Mutations in a minibinder against a clostridial putative pre-16S rRNA nuclease

The target is a putative pre-16S rRNA nuclease from Clostridia.

Target sequence: MRILGIDYGDARVGVAVSDPLLFTAQGIKTLPNKVFDKMLLSLDEIYSEYKPEKIVLGFPKNMDGSVGFRGEITLEFKKTLEERYKNSEVVLYDERLTTVMADRFLSATNTRGSGRKKVIDTVSAAVILQNYLDSERNNILKGEK

Starting binder sequence: SRELRMTIATLKKMNIAIQFPIFMAQEMVKEDPGNQKYKEMFKTLKEIFKAIIDLTFFLGLQQ

Folding the sequences together gives this model.
Amino acid sequence: MRILGIDYGDARVGVAVSDPLLFTAQGIKTLPNKVFDKMLLSLDEIYSEYKPEKIVLGFPKNMDGSVGFRGEITLEFKKTLEERYKNSEVVLYDERLTTVMADRFLSATNTRGSGRKKVIDTVSAAVILQNYLDSERNNILKGEK
Amino acid sequence: SRELRMTIATLKKMNIAIQFPIFMAQEMVKEDPGNQKYKEMFKTLKEIFKAIIDLTFFLGLQQ
């Protein structure tokens, strides 16, 4: 069983995948998103390789929990994924602080250069997926529903 | 046990943390494909990453 994590953005889409036993998330790559249909073809290749049963999509909410413009765009993308990948469940995961965590790590490592944004997006997808995996495992281990 | 769960949690943090330098090294190799130092750094980081994943997997099966 594999789960994909996606950090959807206007310019770039970060993608991560879980191990088969759902312990860890691994960043795969960042897809350019200037041409939406071309991005989807690239995502098809990843989907075909891993055949995930679930896709975790980062969901940007306002800090008060309401759905803003970016969240509405993400909801439309969720519908696109559901229509295209009918064998996978698509779930939303709150990502409000994920990019801040990635930026803090890169600042601590003094990382710079043209590849910084791609690295941030790829690792952000991994963080989203890892947080989801930990949340699901924590509920199971503690007997929570 | 609590010690096992804390060890696994630490390995998961290491798993995320090492991905930053791995993907940076990947970009450095792409920008300078003849640079043997960058290639060796990337290879070493990937080996460490695999070890972290393998150990996390092994310990996770003990739960």

All structures and binding outcomes described here come from computation, not from experiment.

Step 1. F20M replaces an aromatic ring in helix 1 of the binder with a flexible thioether side chain. The starting design cannot be placed reliably on the target, so Phe20 has no assignable contacts. The modelled interface is essentially unchanged. The variant's placement is also uncertain, and the starting design remains the current lead.

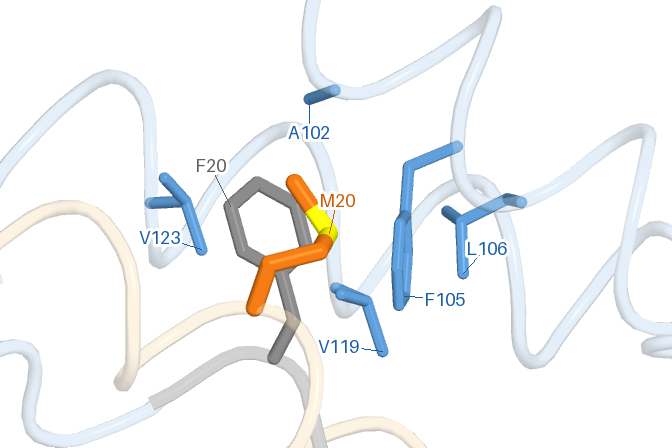
F20M with target Ala102, Phe105, Leu106, Val119 and Val123, showing the old side chain in gray, the new one in orange and target residues in blue. Dashes in these pictures mark polar contacts in a single prediction; a bond that most other predictions lack is treated as absent in the text.

Step 2. G60W puts a large indole in helix 2, where Gly60 has no side chain and no defined partner. The modelled interface neither improves nor deteriorates. The binder still lacks a dependable position, suggesting that bulk here is not enough to anchor it.

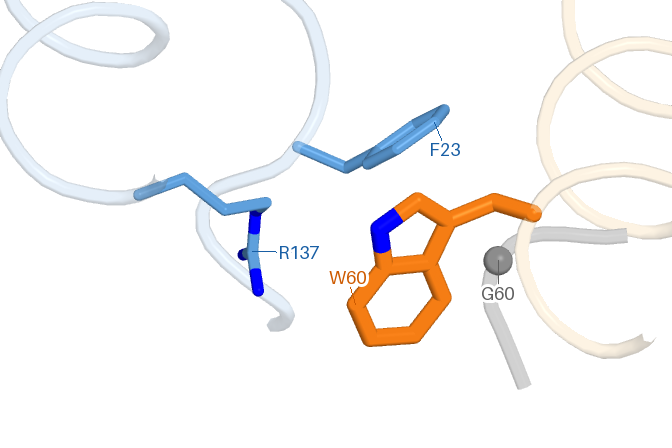
G60W with target Phe23 and Arg137.

Step 3. G60F places a smaller aromatic ring at the same glycine. Again the modelled interface holds about level. Phe60 does lie against target Phe23 and Arg137, but these contacts bring no evident advantage, and glycine is retained.

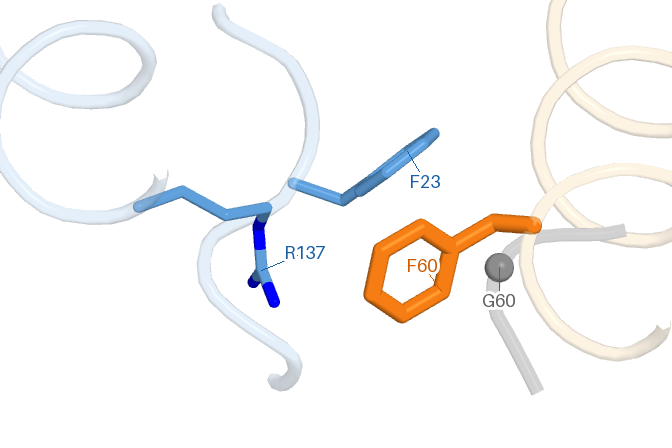
G60F with target Phe23 and Arg137.

Step 4. I16A trims Ile16 in helix 1, whose partners are undefined in the current lead, to a methyl side chain. The modelled interface deteriorates. Neither version docks reliably, so contacts cannot explain the result, although loss of hydrophobic surface is a plausible cause.

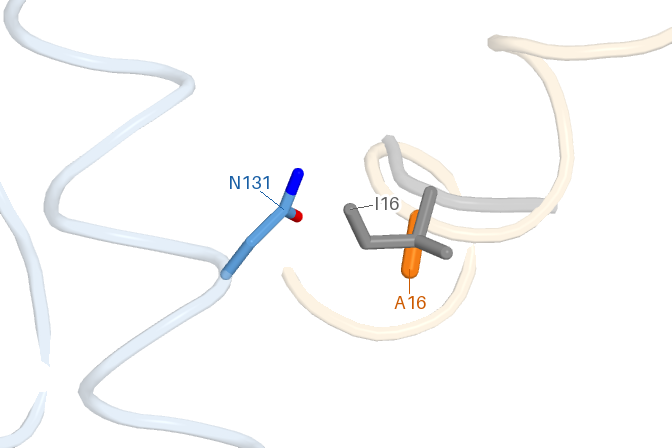
I16A with target Asn131, the old binder superimposed on the new pose.

Step 5. F23H exchanges the binder's Phe23, another helix 1 residue without assignable contacts, for a smaller, more polar ring. Here too the modelled interface deteriorates, and placement stays uncertain. The position may prefer a nonpolar ring, and the starting design continues as the current lead.

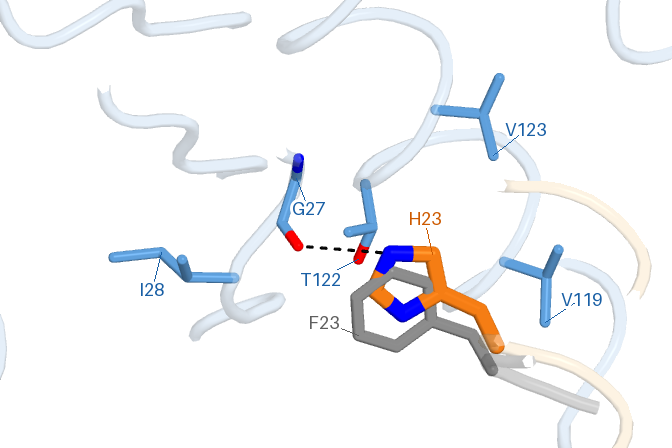
F23H with target Gly27, Ile28, Val119, Thr122 and Val123.

Step 6. I22K introduces a positive charge into helix 1 in place of Ile22, which has no defined partners. The modelled interface improves, and the variant becomes the current lead. The binder now takes a definite position, yet Lys22 makes no consistent contact with the target. The benefit is probably indirect: lysine tolerates solvent better than isoleucine and may favor an orientation that presents the neighboring hydrophobic residues to the target.

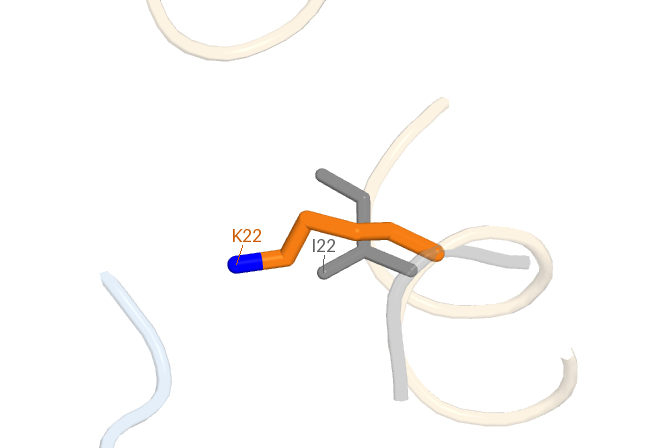
I22K, with no target residue near enough to be shown.

Step 7. F20Y adds a hydroxyl to the binder's Phe20, which in the current lead rests against target Thr109, Val119 and Val123. There is no appreciable change in the modelled interface. Tyr20 keeps those partners and also reaches target Phe105 and Leu106. This largely nonpolar, helical patch seems to accept either ring, and Phe20 stays.

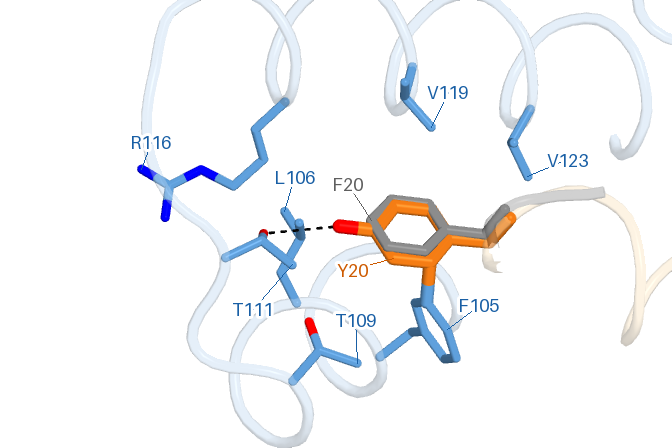
F20Y with target residues including Phe105, Leu106, Thr109, Val119 and Val123.

Step 8. F23S removes the ring of the binder's Phe23, which covers target Gly27, Val119 and Thr122. The modelled interface deteriorates, and the binder no longer docks reliably. Serine is probably too small and polar to fill the space between the target's strand at Gly27 and the nearby helix.

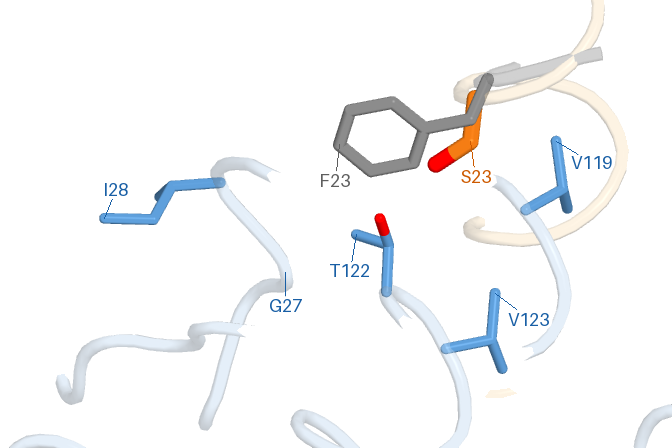
F23S with target Gly27, Ile28, Val119, Thr122 and Val123.

Step 9. T56Q substitutes a longer amide side chain for Thr56, a helix 2 residue in contact with target Thr24. With this mutation the modelled interface deteriorates. The variant's placement is too uncertain to assign new contacts, but a flexible polar group may fit this target loop less well than a compact, branched one.

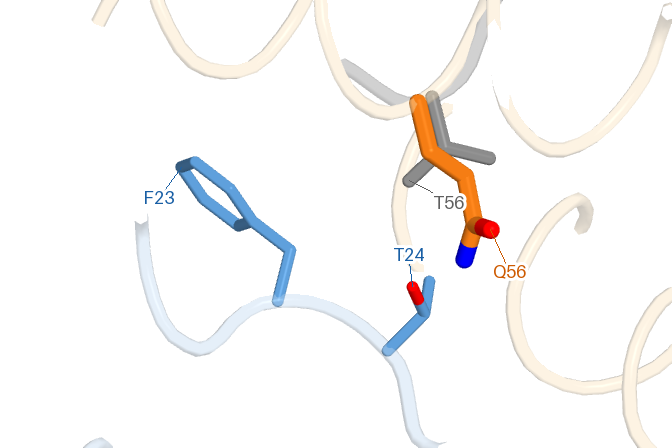
T56Q with target Phe23 and Thr24, the variant superimposed on the earlier design's pose.

Step 10. T56I makes the same threonine, beside target Thr24, nonpolar while preserving its branched shape. The modelled interface improves, making I22K+T56I the current lead. Ile56 touches both Thr24 and Phe23 of the target. Nearby, binder Phe57 shifts from target Leu21 to Asp19 and Phe23, and binder Leu61 largely lets go of Leu21. Better hydrophobic coverage of the target's Phe23 ring is a likely source of the gain.

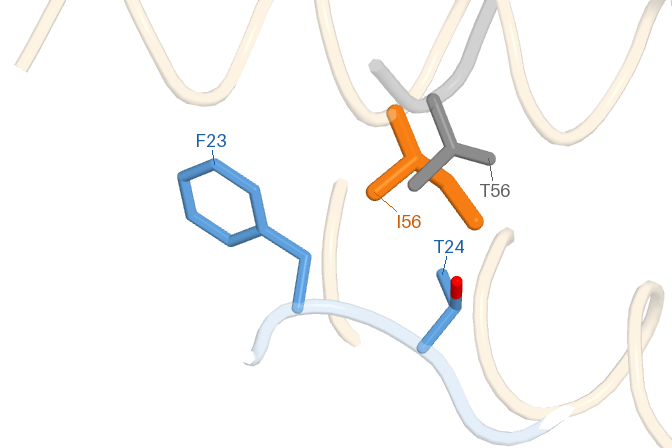
T56I with target Phe23 and Thr24.

Step 11. K12F puts a phenyl ring in place of Lys12 in helix 1. The lysine lies against target Phe23 and forms a salt bridge with Asp134, while sitting near the like charge of Arg137. The modelled interface deteriorates sharply, and the binder loses its defined position. The salt bridge apparently matters more than any repulsion from Arg137, though a poor fit of the ring could also contribute.

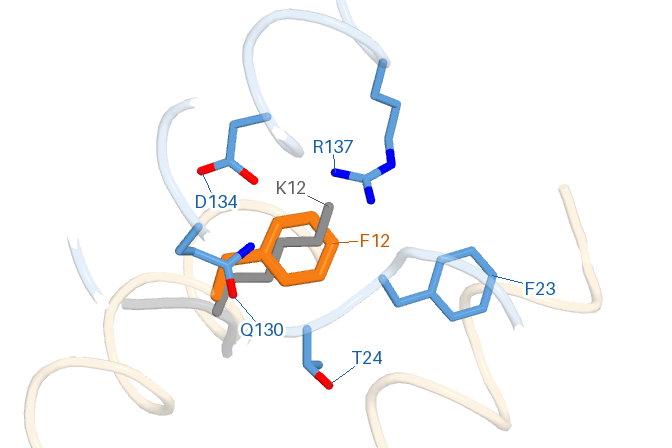
K12F with target Phe23, Thr24, Gln130, Asp134 and Arg137.

Step 12. M24F stiffens and enlarges Met24 in helix 1, which contacts target Thr111, Arg116 and Val119. The result is a deterioration of the modelled interface. Phe24 keeps only Thr111. Binder Phe20 gains target Ala102 and Leu106 but loses Ile120, and binder Lys12 leaves target Phe23. Flexible methionine probably follows this surface better than a rigid ring can.

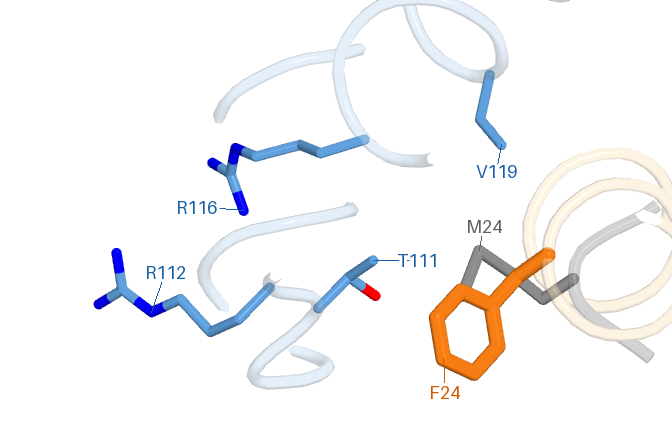
M24F with target Thr111, Arg112, Arg116 and Val119.

Step 13. L61M replaces Leu61, which sits near the end of helix 2 and only grazes target Leu21, with an unbranched side chain. The modelled interface deteriorates. Met61 brushes target Leu21 and Phe23, while binder Phe20 loses target Thr109. These small shifts do not clearly account for the result.

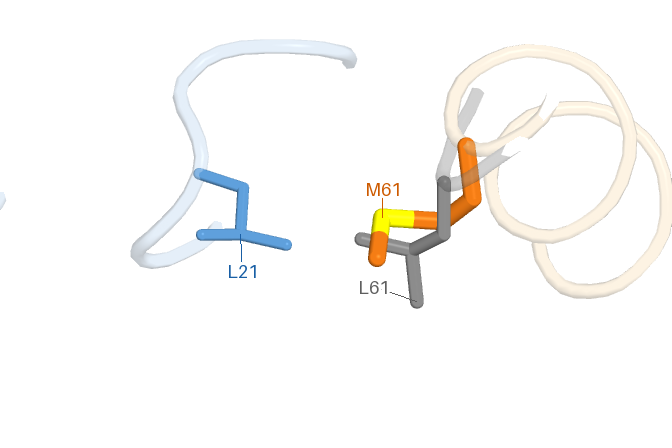
L61M with target Leu21.

Step 14. F57E places a negative charge in helix 2, where Phe57 lies against target Asp19 and Phe23. On balance the modelled interface is unchanged, and the mutation is not kept. Glu57 gives up the ring's packing and sits near the like charge of Asp19. Elsewhere, binder Phe20 trades target Ile120 for Leu106, binder Phe23 gains target Ile28, and binder Leu61 settles against target Leu21. These adjustments may offset the local cost, or the ring may have contributed little.

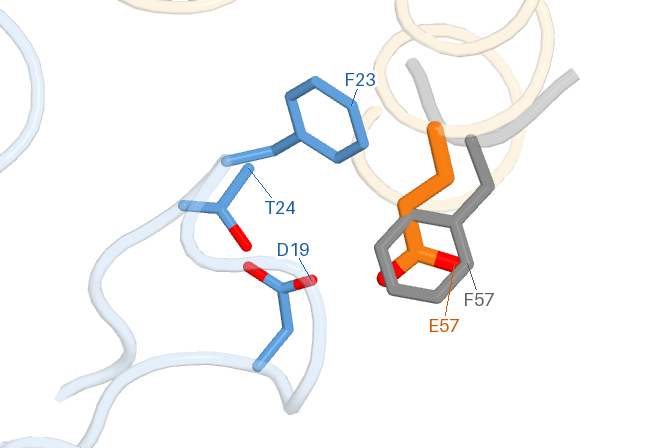
F57E with target Asp19, Phe23 and Thr24.

Step 15. F23Q swaps the binder's Phe23, still against target Gly27, Val119 and Thr122, for a polar amide. The modelled interface deteriorates. Gln23 keeps Val119 and forms a hydrogen bond to the Gly27 backbone, but loses Thr122. Binder Pro21 gains target Phe105 as binder Phe20 loses target Thr109. Taken with histidine and serine, this suggests that a large nonpolar surface is worth more here than hydrogen bonding.

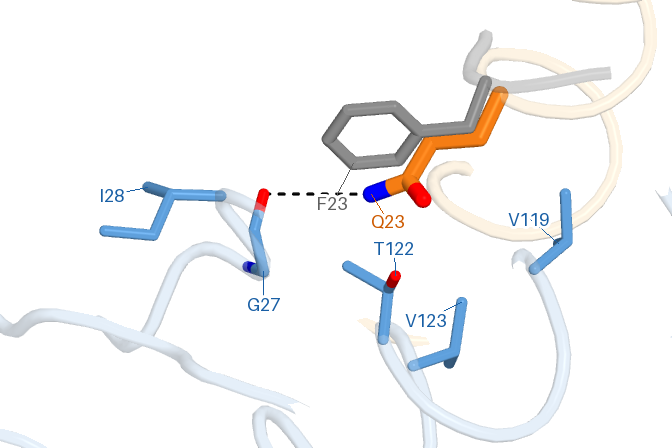
F23Q with target Gly27, Ile28, Val119, Thr122 and Val123.

Step 16. L61W installs an indole at the binder's Leu61, which is in marginal contact with target Leu21. Relative to the current lead, the modelled interface deteriorates. Trp61 finds no stable partner, and binder Glu27 loses contact with target Gly115. As methionine also fares worse, leucine's compact shape may suit this edge of the site better than longer side chains do.

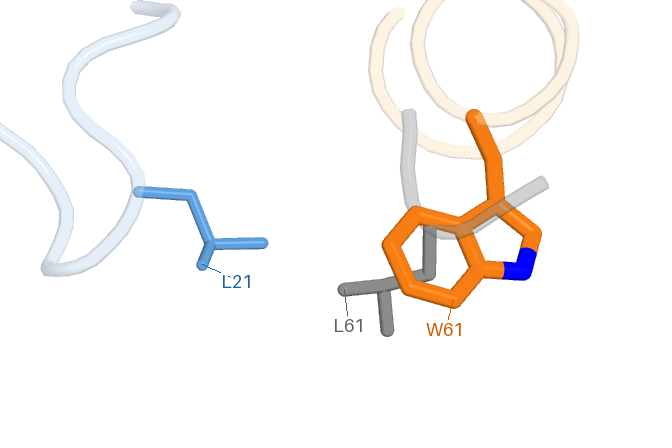
L61W with target Leu21.

Step 17. K12Y brings a hydroxyl-bearing ring to the binder's Lys12, which touches target Phe23 and pairs with Asp134 close to Arg137. A large deterioration of the modelled interface follows, with no reliable docking position. Tyrosine can donate a hydrogen bond but, like phenylalanine, is bulky and uncharged. Both results are consistent with a need for the ion pair to Asp134.

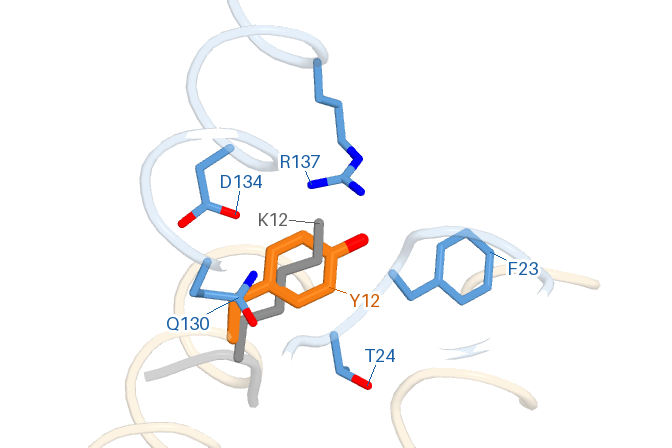
K12Y with target Phe23, Thr24, Gln130, Asp134 and Arg137.

Step 18. F57I replaces the binder's Phe57, against target Asp19 and Phe23, with a smaller, branched hydrophobic residue. The modelled interface improves greatly, and the mutation joins the current lead. Ile57 keeps both partners, while binder Pro21, Phe23 and Ile53 gain target Phe105, Ile28 and Gln26, respectively. Binder Lys12, Phe20 and Glu27 lose target Phe23, Ile120 and Gly115, respectively. Removing the ring may let both helices seat better, with isoleucine preserving the local packing that glutamate gives up, but the contacts alone do not explain the size of the gain.

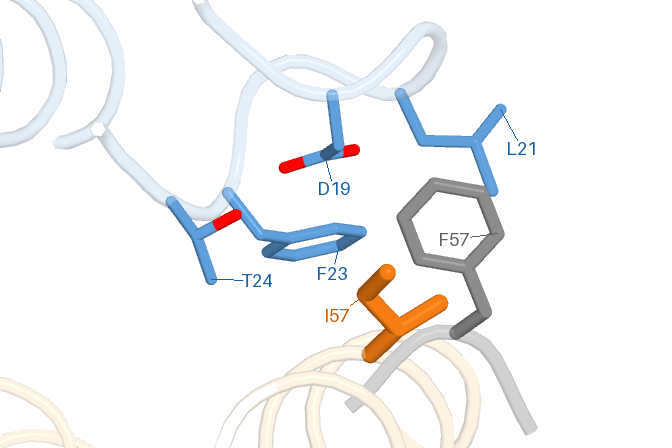
F57I with target Asp19, Leu21, Phe23 and Thr24.

The best design of the series is I22K+T56I+F57I. Its interface is modelled with confidence and ranks far above that of the starting design.

Final binder sequence: SRELRMTIATLKKMNIAIQFPKFMAQEMVKEDPGNQKYKEMFKTLKEIFKAIIDLIIFLGLQQ

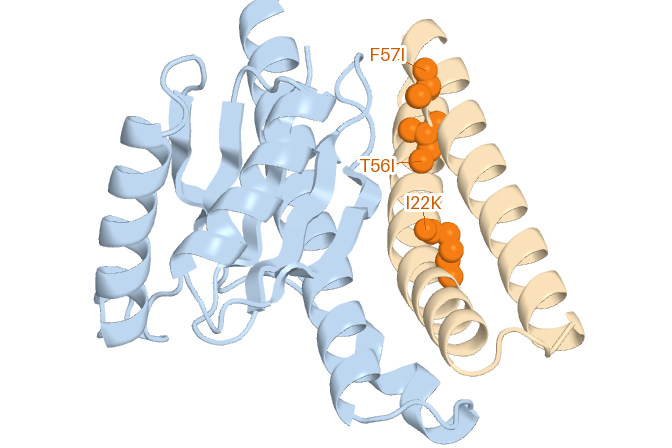
The final complex, with the target in pale blue, the binder in pale orange and the side chains that differ from the start as orange spheres.

The predictions favor a binder whose first helix lays hydrophobic side chains along the target's helical surface. Binder Ile16 meets target Ala126, Val127 and Gln130, and binder Phe20 meets Phe105, Val119 and Val123, with tyrosine doing about as well there. Position 23 favors a large nonpolar ring spanning target Gly27, Ile28, Val119 and Thr122, and position 24 a flexible methionine against Thr111 and Val119.

Polar contacts frame this core. The best supported is the salt bridge from binder Lys12 to target Asp134. In the model, binder Glu27 also pairs with target Lys118, binder Asn15 and Gln19 form hydrogen bonds to the backbone of target Ala25, and Gln19 bonds to that of Gly27 too, although no step tests these positions.

On helix 2, the predictions favor branched aliphatic residues, Ile56, Ile57 and Leu61, against the target loop from Asp19 to Thr24. Away from the contact surface, they prefer lysine to isoleucine at binder position 22. They disfavor aromatic rings at binder positions 12 and 24, alanine at 16, polar residues at 23, glutamine at 56, and methionine or tryptophan at 61, while an aromatic ring at 60 brings no predicted benefit.